# Antibody Fv variants against a Shewanella DUF2835 domain-containing protein

An arginine on a short helix is the most distinctive residue of this site on the DUF2835 domain-containing protein from Shewanella: it forms salt bridges with both chains of the starting antibody Fv. All structures and binding outcomes here are computed rather than measured.

Target: MEFYFSLRVSYDDFLPYYQGTVSKVLVKDAQGRELLINGRYFRPFVNSLGVNGNFKLSLDGQGNFVLLELV

Starting Fv: VH: EVQLVQSGAEVKKPGASVKVSCKASGYSITRGLSHWVRQAPGQGLEWIGGIFVGIGKSFYRRKFQGRVTMTADTSTSTVYMELSSLRSEDTAVYYCARESIGVLSMIYWGQGTLVTVSS VL: DVQVTQSPSSLSASVGDRVTITCRSSESSDDDDGDDYLSWYLHKPGKAPQLLIYEASKRASGVPDRFSGSGSGTDFTLTISSLQPEDFATYYCQQDNGNTFTFGQGTKVEIK

Backbone model:
Amino acid sequence: MEFYFSLRVSYDDFLPYYQGTVSKVLVKDAQGRELLINGRYFRPFVNSLGVNGNFKLSLDGQGNFVLLELV
Amino acid sequence: EVQLVQSGAEVKKPGASVKVSCKASGYSITRGLSHWVRQAPGQGLEWIGGIFVGIGKSFYRRKFQGRVTMTADTSTSTVYMELSSLRSEDTAVYYCARESIGVLSMIYWGQGTLVTVSS
Amino acid sequence: DVQVTQSPSSLSASVGDRVTITCRSSESSDDDDGDDYLSWYLHKPGKAPQLLIYEASKRASGVPDRFSGSGSGTDFTLTISSLQPEDFATYYCQQDNGNTFTFGQGTKVEIK
């Protein structure tokens, strides 16, 4: 199962994840579906400007995380 | 293929500092978390800390706060760990390790660097 | 700090035996939804550690089927279904809580 979404979050808005006060990131795909994704899966994509890009999320048949990719 | 290649063994006196390097190939050090882990003789694995090179942030185990600094040089694809005020208890093999995009655990490891602290 | 404790500290077993190692943390991972960010590593003298299991139950690429992980929350188990000669090593669990990574003290598996 695949979901496509854009995320545009500044470093300051993502900072609560680094401080341990928030563990989940809310994303919304083009169909308006809302998903909560553990912020740790964005670690490979974070930089000094925050987390910015178009993403593909792959889940297995049970809804478990498989892969997060920039597209 | 991903490879992490560490600097050679070091012998230091108490009170000195040591800086260990870890050169990455096949992977961008600006992505994800790079770790440093050590094992002293007869002891288990001990996480020292990690660096998010892409944002310039480091996280250290409380035990090492104030004695450890982790840095990186993106032009040489190298991460560094510097440990100061060395004691004999710091004698250990020091490993760099890192995650991948699909595996957020320490899947890639360097070969280890023996640091010996003796009079 | 999160405390992570393995049991047993050491064990002796024969080739072909089923081996079970447990790991208990003082706190859950940083996710209450049943996601479990616990890993298992194998470490042999003179070699770098090797990732076996991540996210409690996912086997890393190239790791034989005889290795399996289970558990959730604060209690986790590594099982080796049929011990092989190359499996003599020290095994470590490691919890990822987002910004702190804590290894258990290790379990040494020796041949009987």

Binder residues carry the prefix H: (heavy) or L: (light), and unprefixed residues belong to the target. Numbering is sequential along each chain.

## 1. H:R31F

In the starting design, the initial running best, H:Arg31 of CDR-H1 rests against Pro44. For the H:R31F mutant, predicted affinity declines. The phenylalanine cannot be placed reliably, so contacts offer no explanation.

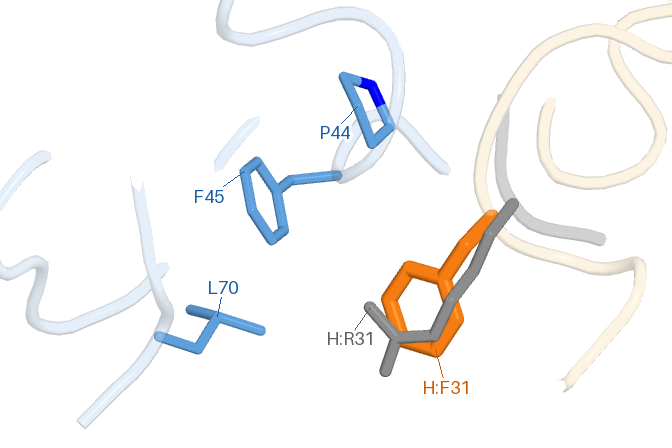
H:R31F near Pro44, Phe45 and Leu70, with the old side chain gray, the new one orange and target residues blue. Dashes in these pictures mark polar contacts in a single prediction; the text counts only contacts that most of the models share.

## 2. H:R31M + H:K57Y

H:Arg31 lies against Pro44, while H:Lys57 of CDR-H2 grazes Tyr11. The mutant is classed as roughly neutral in predicted affinity and is not kept. The methionine meets Phe45 and the tyrosine Leu15. Contacts lost elsewhere, including that of H:Phe59 with Tyr18, may offset these gains.

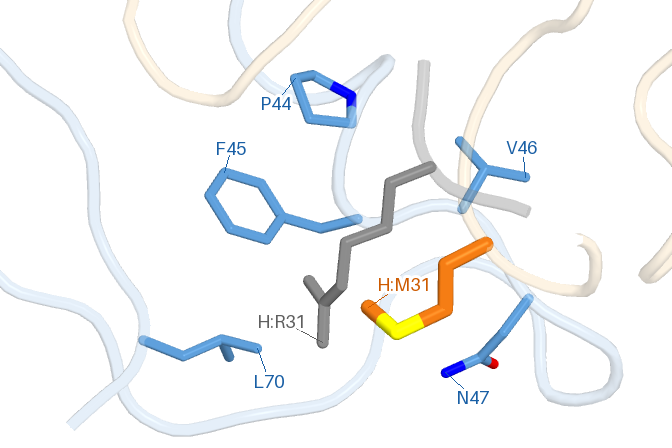
H:R31M with Pro44, Phe45, Val46, Asn47 and Leu70.

## 3. H:G54Q + L:E55D

H:Gly54 of CDR-H2 shares a backbone hydrogen bond with Ser48, and L:Glu55 of CDR-L2 lies against Tyr41 and hydrogen-bonds to it. Given both swaps, the mutant is expected to roughly equal the running best, which stands. The glutamine bonds to the Val46 backbone and contacts Asn47, while the aspartate pairs with Arg40. One set of polar contacts apparently replaces another of similar worth.

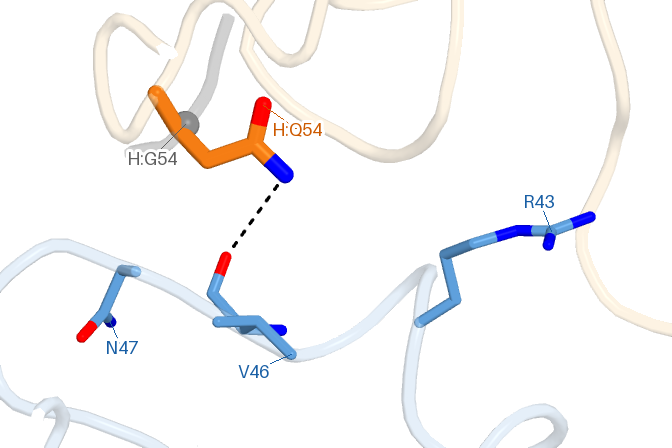
H:G54Q with Arg43, Val46 and Asn47.

## 4. H:F59M + L:D31T

H:Phe59 of CDR-H2 leans on Tyr18, and L:Asp31 of CDR-L1 hydrogen-bonds to Asn38. The mutant is modelled as about as effective a binder as the running best and is set aside. The methionine finds no lasting partner and the threonine only brushes Val22, suggesting that neither original contact is essential.

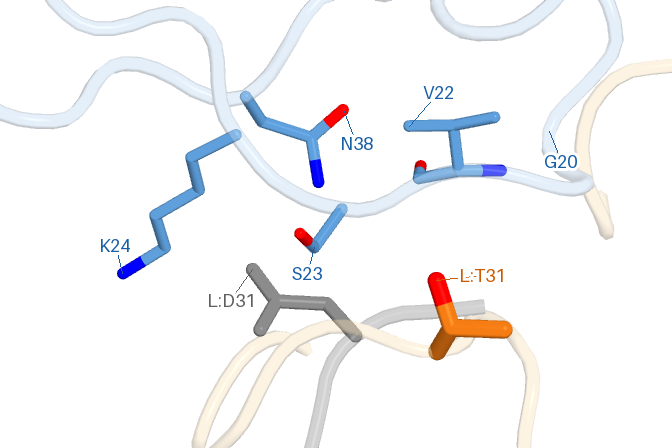
L:D31T with Gly20, Val22, Ser23, Lys24 and Asn38.

## 5. L:Y37F

L:Tyr37 of CDR-L1 sits against Asn38, Arg40 and Tyr41 and hydrogen-bonds to Asn38. The binder bearing L:Y37F is predicted to engage the target more tightly and becomes the running best. Phenylalanine loses the hydrogen bond but keeps the packing, and H:Leu104 gains a backbone hydrogen bond to Arg43. The ring seems to be what matters, and the hydroxyl may not repay the cost of shedding its water.

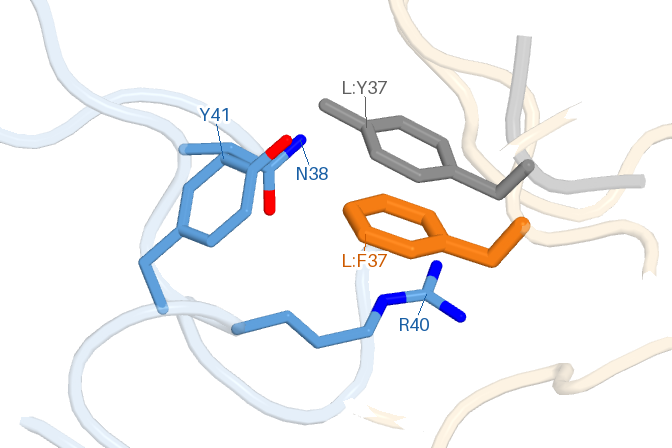
L:Y37F with Asn38, Arg40 and Tyr41.

## 6. H:G102A + L:D96E

H:Gly102 of CDR-H3 grazes Leu67. L:Asp96 of CDR-L3 forms salt bridges with Arg40 and Arg43, plus a backbone hydrogen bond to Arg40. Predicted binding goes up, and both swaps are carried forward. The glutamate keeps both bridges and lies along Arg40, which also gains a bridge from L:Glu55, while the alanine lightly touches Phe65, Val66 and Leu67. The longer acid may fit the arginine pair better, although neither swap is tested alone.

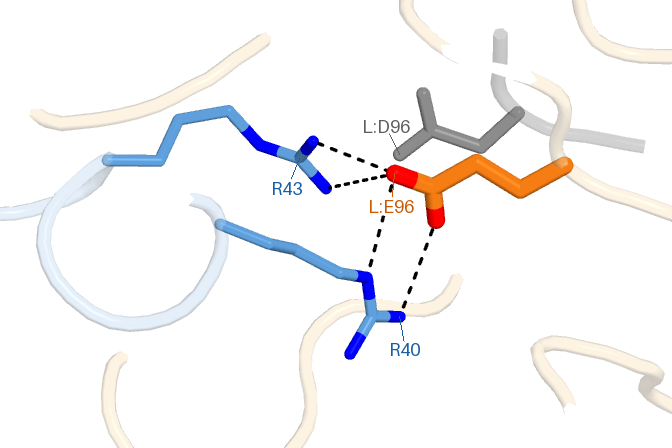
L:D96E with Arg40 and Arg43.

## 7. H:T30F

H:Thr30 of CDR-H1 makes only glancing contact with Val46. For this mutant, computed affinity holds about steady, and threonine stays. The ring settles against Asn47, but covering a polar loop residue probably offers little hydrophobic benefit.

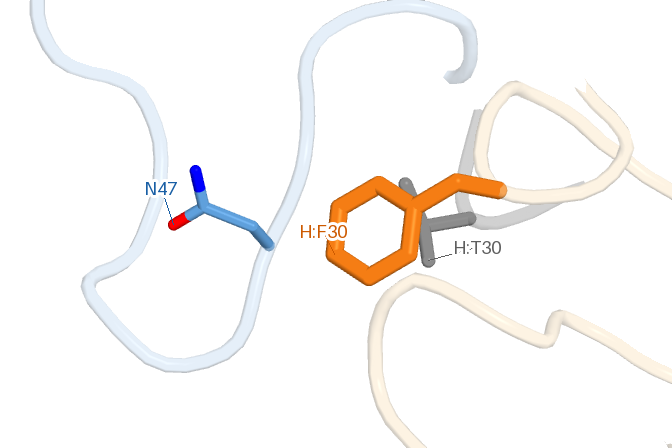
H:T30F with Asn47.

## 8. H:L104F + L:F101V

H:Leu104 of CDR-H3 nestles among Arg40, Tyr41 and Pro44, with a backbone hydrogen bond to Arg40. L:Phe101 of CDR-L3 skims Arg43. The prediction classes this mutant as affinity-reducing. H:Phe104 also reaches Arg43 and Phe65, but the backbone bond and the bridge from L:Glu55 to Arg40 disappear, and L:Val101 has no stable contact. The larger ring may disturb the polar network around Arg40, though the valine could share the blame.

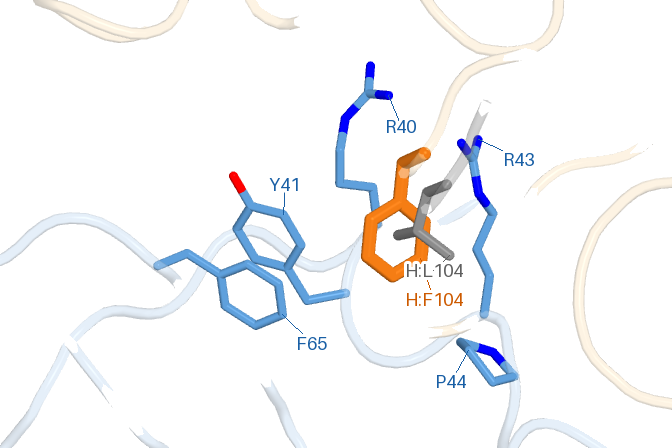
H:L104F with Arg40, Tyr41, Arg43, Pro44 and Phe65.

## 9. H:I101V + L:F37E

H:Ile101 of CDR-H3 lightly touches Pro44, Phe45, Leu67 and Leu68, while L:Phe37 covers Asn38 and Arg40. With these swaps, the mutant is expected to fall short of the running best. The valine keeps the same light contacts, and the glutamate forms a salt bridge with Arg40 but leaves Asn38. Another charge pair seems a poor substitute for the ring, although the valine's effect is not separated.

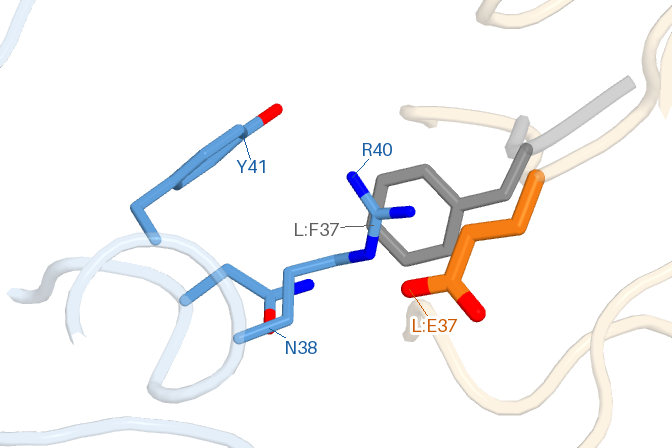
L:F37E with Asn38, Arg40 and Tyr41.

## 10. L:K58S

L:Lys58 of CDR-L2 hydrogen-bonds to the Phe65 backbone. As a variant of the running best, L:K58S is predicted to bind about equally well and is not adopted. Serine makes no persistent contact, so the lysine's bond is probably minor, or is balanced by new contacts from H:Glu99 and H:Leu104 to Arg43.

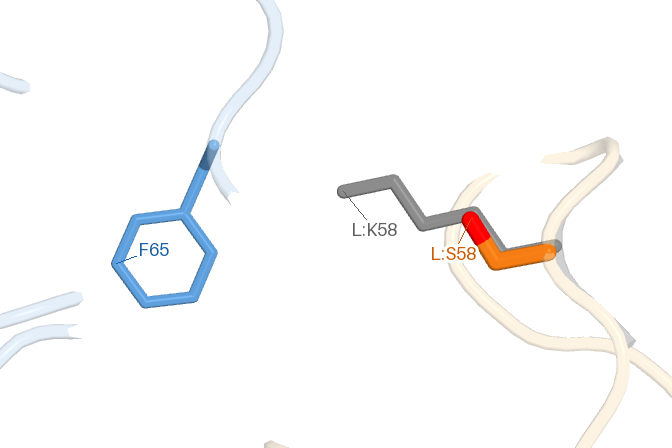
L:K58S with Phe65.

## 11. H:R31Y + H:L104E

H:Arg31 now only brushes Pro44, Phe45 and Leu70, while H:Leu104 sits against Arg40, Tyr41 and Pro44. The binder bearing both swaps is predicted to engage the target far less tightly than the running best. Neither new residue has a dependable modelled position. Burying a charge in the leucine's place could be costly, but no contacts confirm this, and the tyrosine may contribute.

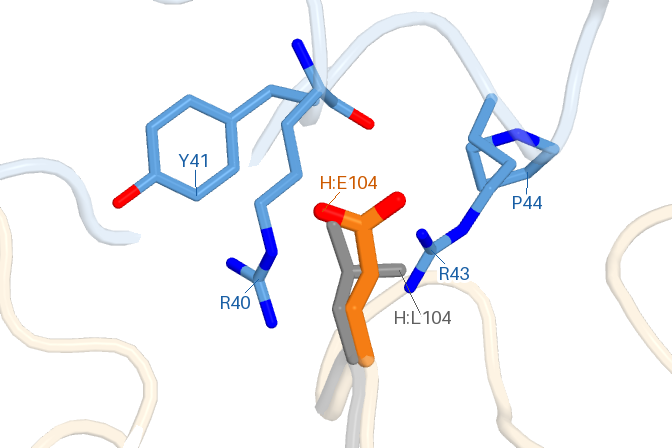
H:L104E with Arg40, Tyr41, Arg43 and Pro44.

## 12. H:R31I + H:G32L

In CDR-H1, H:Arg31 skims Pro44, Phe45 and Leu70, and H:Gly32 skims Arg43 and Pro44. With this pair, modelled binding goes down. The isoleucine holds no contact, while the leucine presses on Arg43 and Pro44. Losing the arginine, crowding the helix or restricting the glycine's flexible backbone could each be responsible.

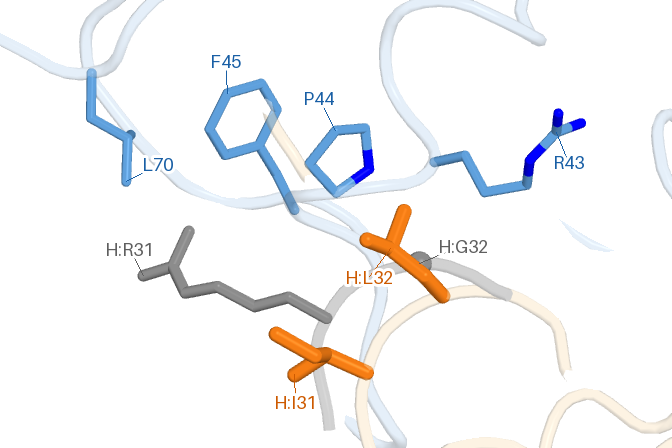
H:R31I + H:G32L with Arg43, Pro44, Phe45 and Leu70.

## 13. L:F37M

L:Phe37 lies against Asn38 and Arg40. For the L:F37M mutant, predicted affinity declines. Methionine retains only the Arg40 contact, and that arginine loses its bonds to H:Leu104 and L:Glu55. A flat, rigid ring probably supports this arrangement better than a flexible chain.

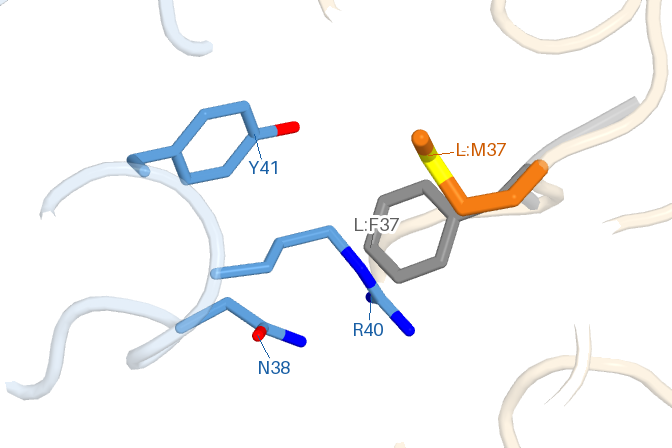
L:F37M with Asn38, Arg40 and Tyr41.

## 14. H:R31W + H:I101M

H:Arg31 and H:Ile101 both graze Pro44, Phe45 and nearby target leucines. Given these swaps, the mutant is expected to bind less well than the running best. The methionine fits more closely against Pro44 and Phe45, but the tryptophan scarcely reaches Pro44. In light of mutant 1, the aromatic swap is a plausible cause, though it is not isolated here.

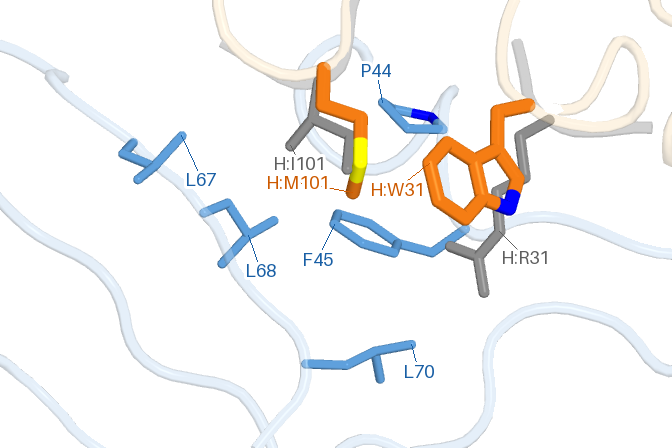
H:R31W + H:I101M with Pro44, Phe45, Leu67, Leu68 and Leu70.

## 15. L:D31I + L:G34D

In the running best, neither L:Asp31 nor L:Gly34 of CDR-L1 keeps a steady contact with the target. With both swaps, predicted binding goes up, and the mutant becomes the running best. L:Asp34 forms a salt bridge with Lys24, as does the neighboring L:Asp32, while the isoleucine brushes Gly20, Thr21 and Ser23. The loop's net charge is unchanged, so better placement of an acid is a likely explanation, although the isoleucine may also help.

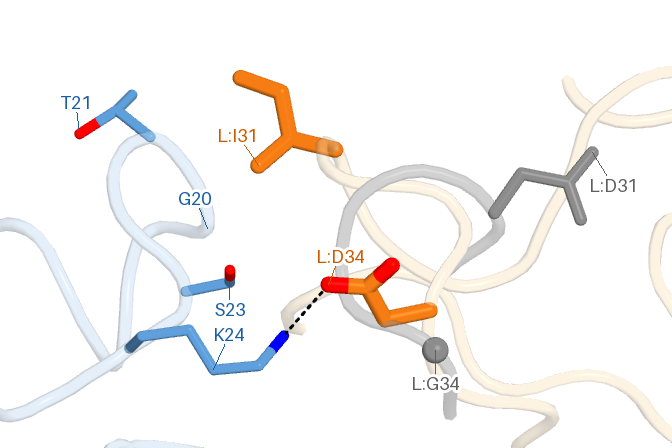
L:D31I + L:G34D with Gly20, Thr21, Ser23 and Lys24, the old binder overlaid on the new pose.

## The resulting design

Mutant 15 is the best overall, carrying H:G102A + L:D31I + L:G34D + L:Y37F + L:D96E. It is predicted to bind far better than the start, and its interface is modelled with moderate confidence.

Final Fv: VH: EVQLVQSGAEVKKPGASVKVSCKASGYSITRGLSHWVRQAPGQGLEWIGGIFVGIGKSFYRRKFQGRVTMTADTSTSTVYMELSSLRSEDTAVYYCARESIAVLSMIYWGQGTLVTVSS VL: DVQVTQSPSSLSASVGDRVTITCRSSESSDIDDDDDFLSWYLHKPGKAPQLLIYEASKRASGVPDRFSGSGSGTDFTLTISSLQPEDFATYYCQQENGNTFTFGQGTKVEIK

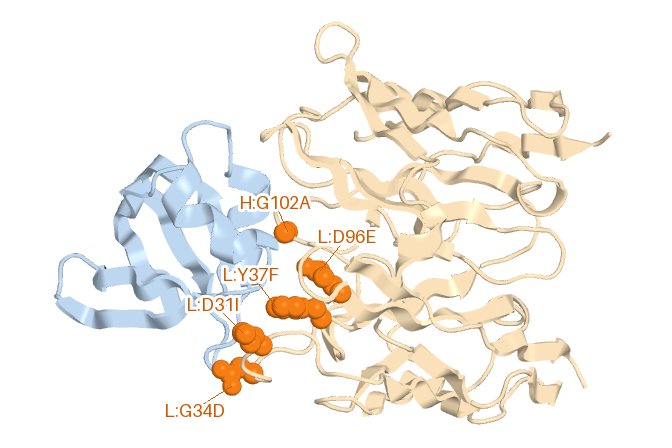
The whole final complex, with the target pale blue, the binder pale orange and side chains that differ from the start as orange spheres.

## What the target wants from a binder

The predictions favor well-placed acids around the target's basic residues. L:Glu96 bridges Arg40 and Arg43, supported by L:Glu55 at Arg40 and H:Glu99 at Arg43, while L:Asp30, L:Asp32, L:Asp34 and L:Asp35 gather around Lys24.

They also favor nonpolar packing beside these charges: L:Phe37 over Asn38 and Arg40, and H:Leu104 against Arg40, Tyr41 and Pro44. H:Phe52 and H:Ile55 extend the packing toward Val46, although neither is varied.

The predictions argue against replacing the L:Phe37 ring with a flexible or charged chain, and against aromatics in place of H:Arg31. On the evidence of paired swaps only, they also disfavor a ring or an acid at H:Leu104 and bulk at H:Gly32. Swaps at H:Thr30 and L:Lys58 change little, and an added contact does not by itself raise predicted affinity.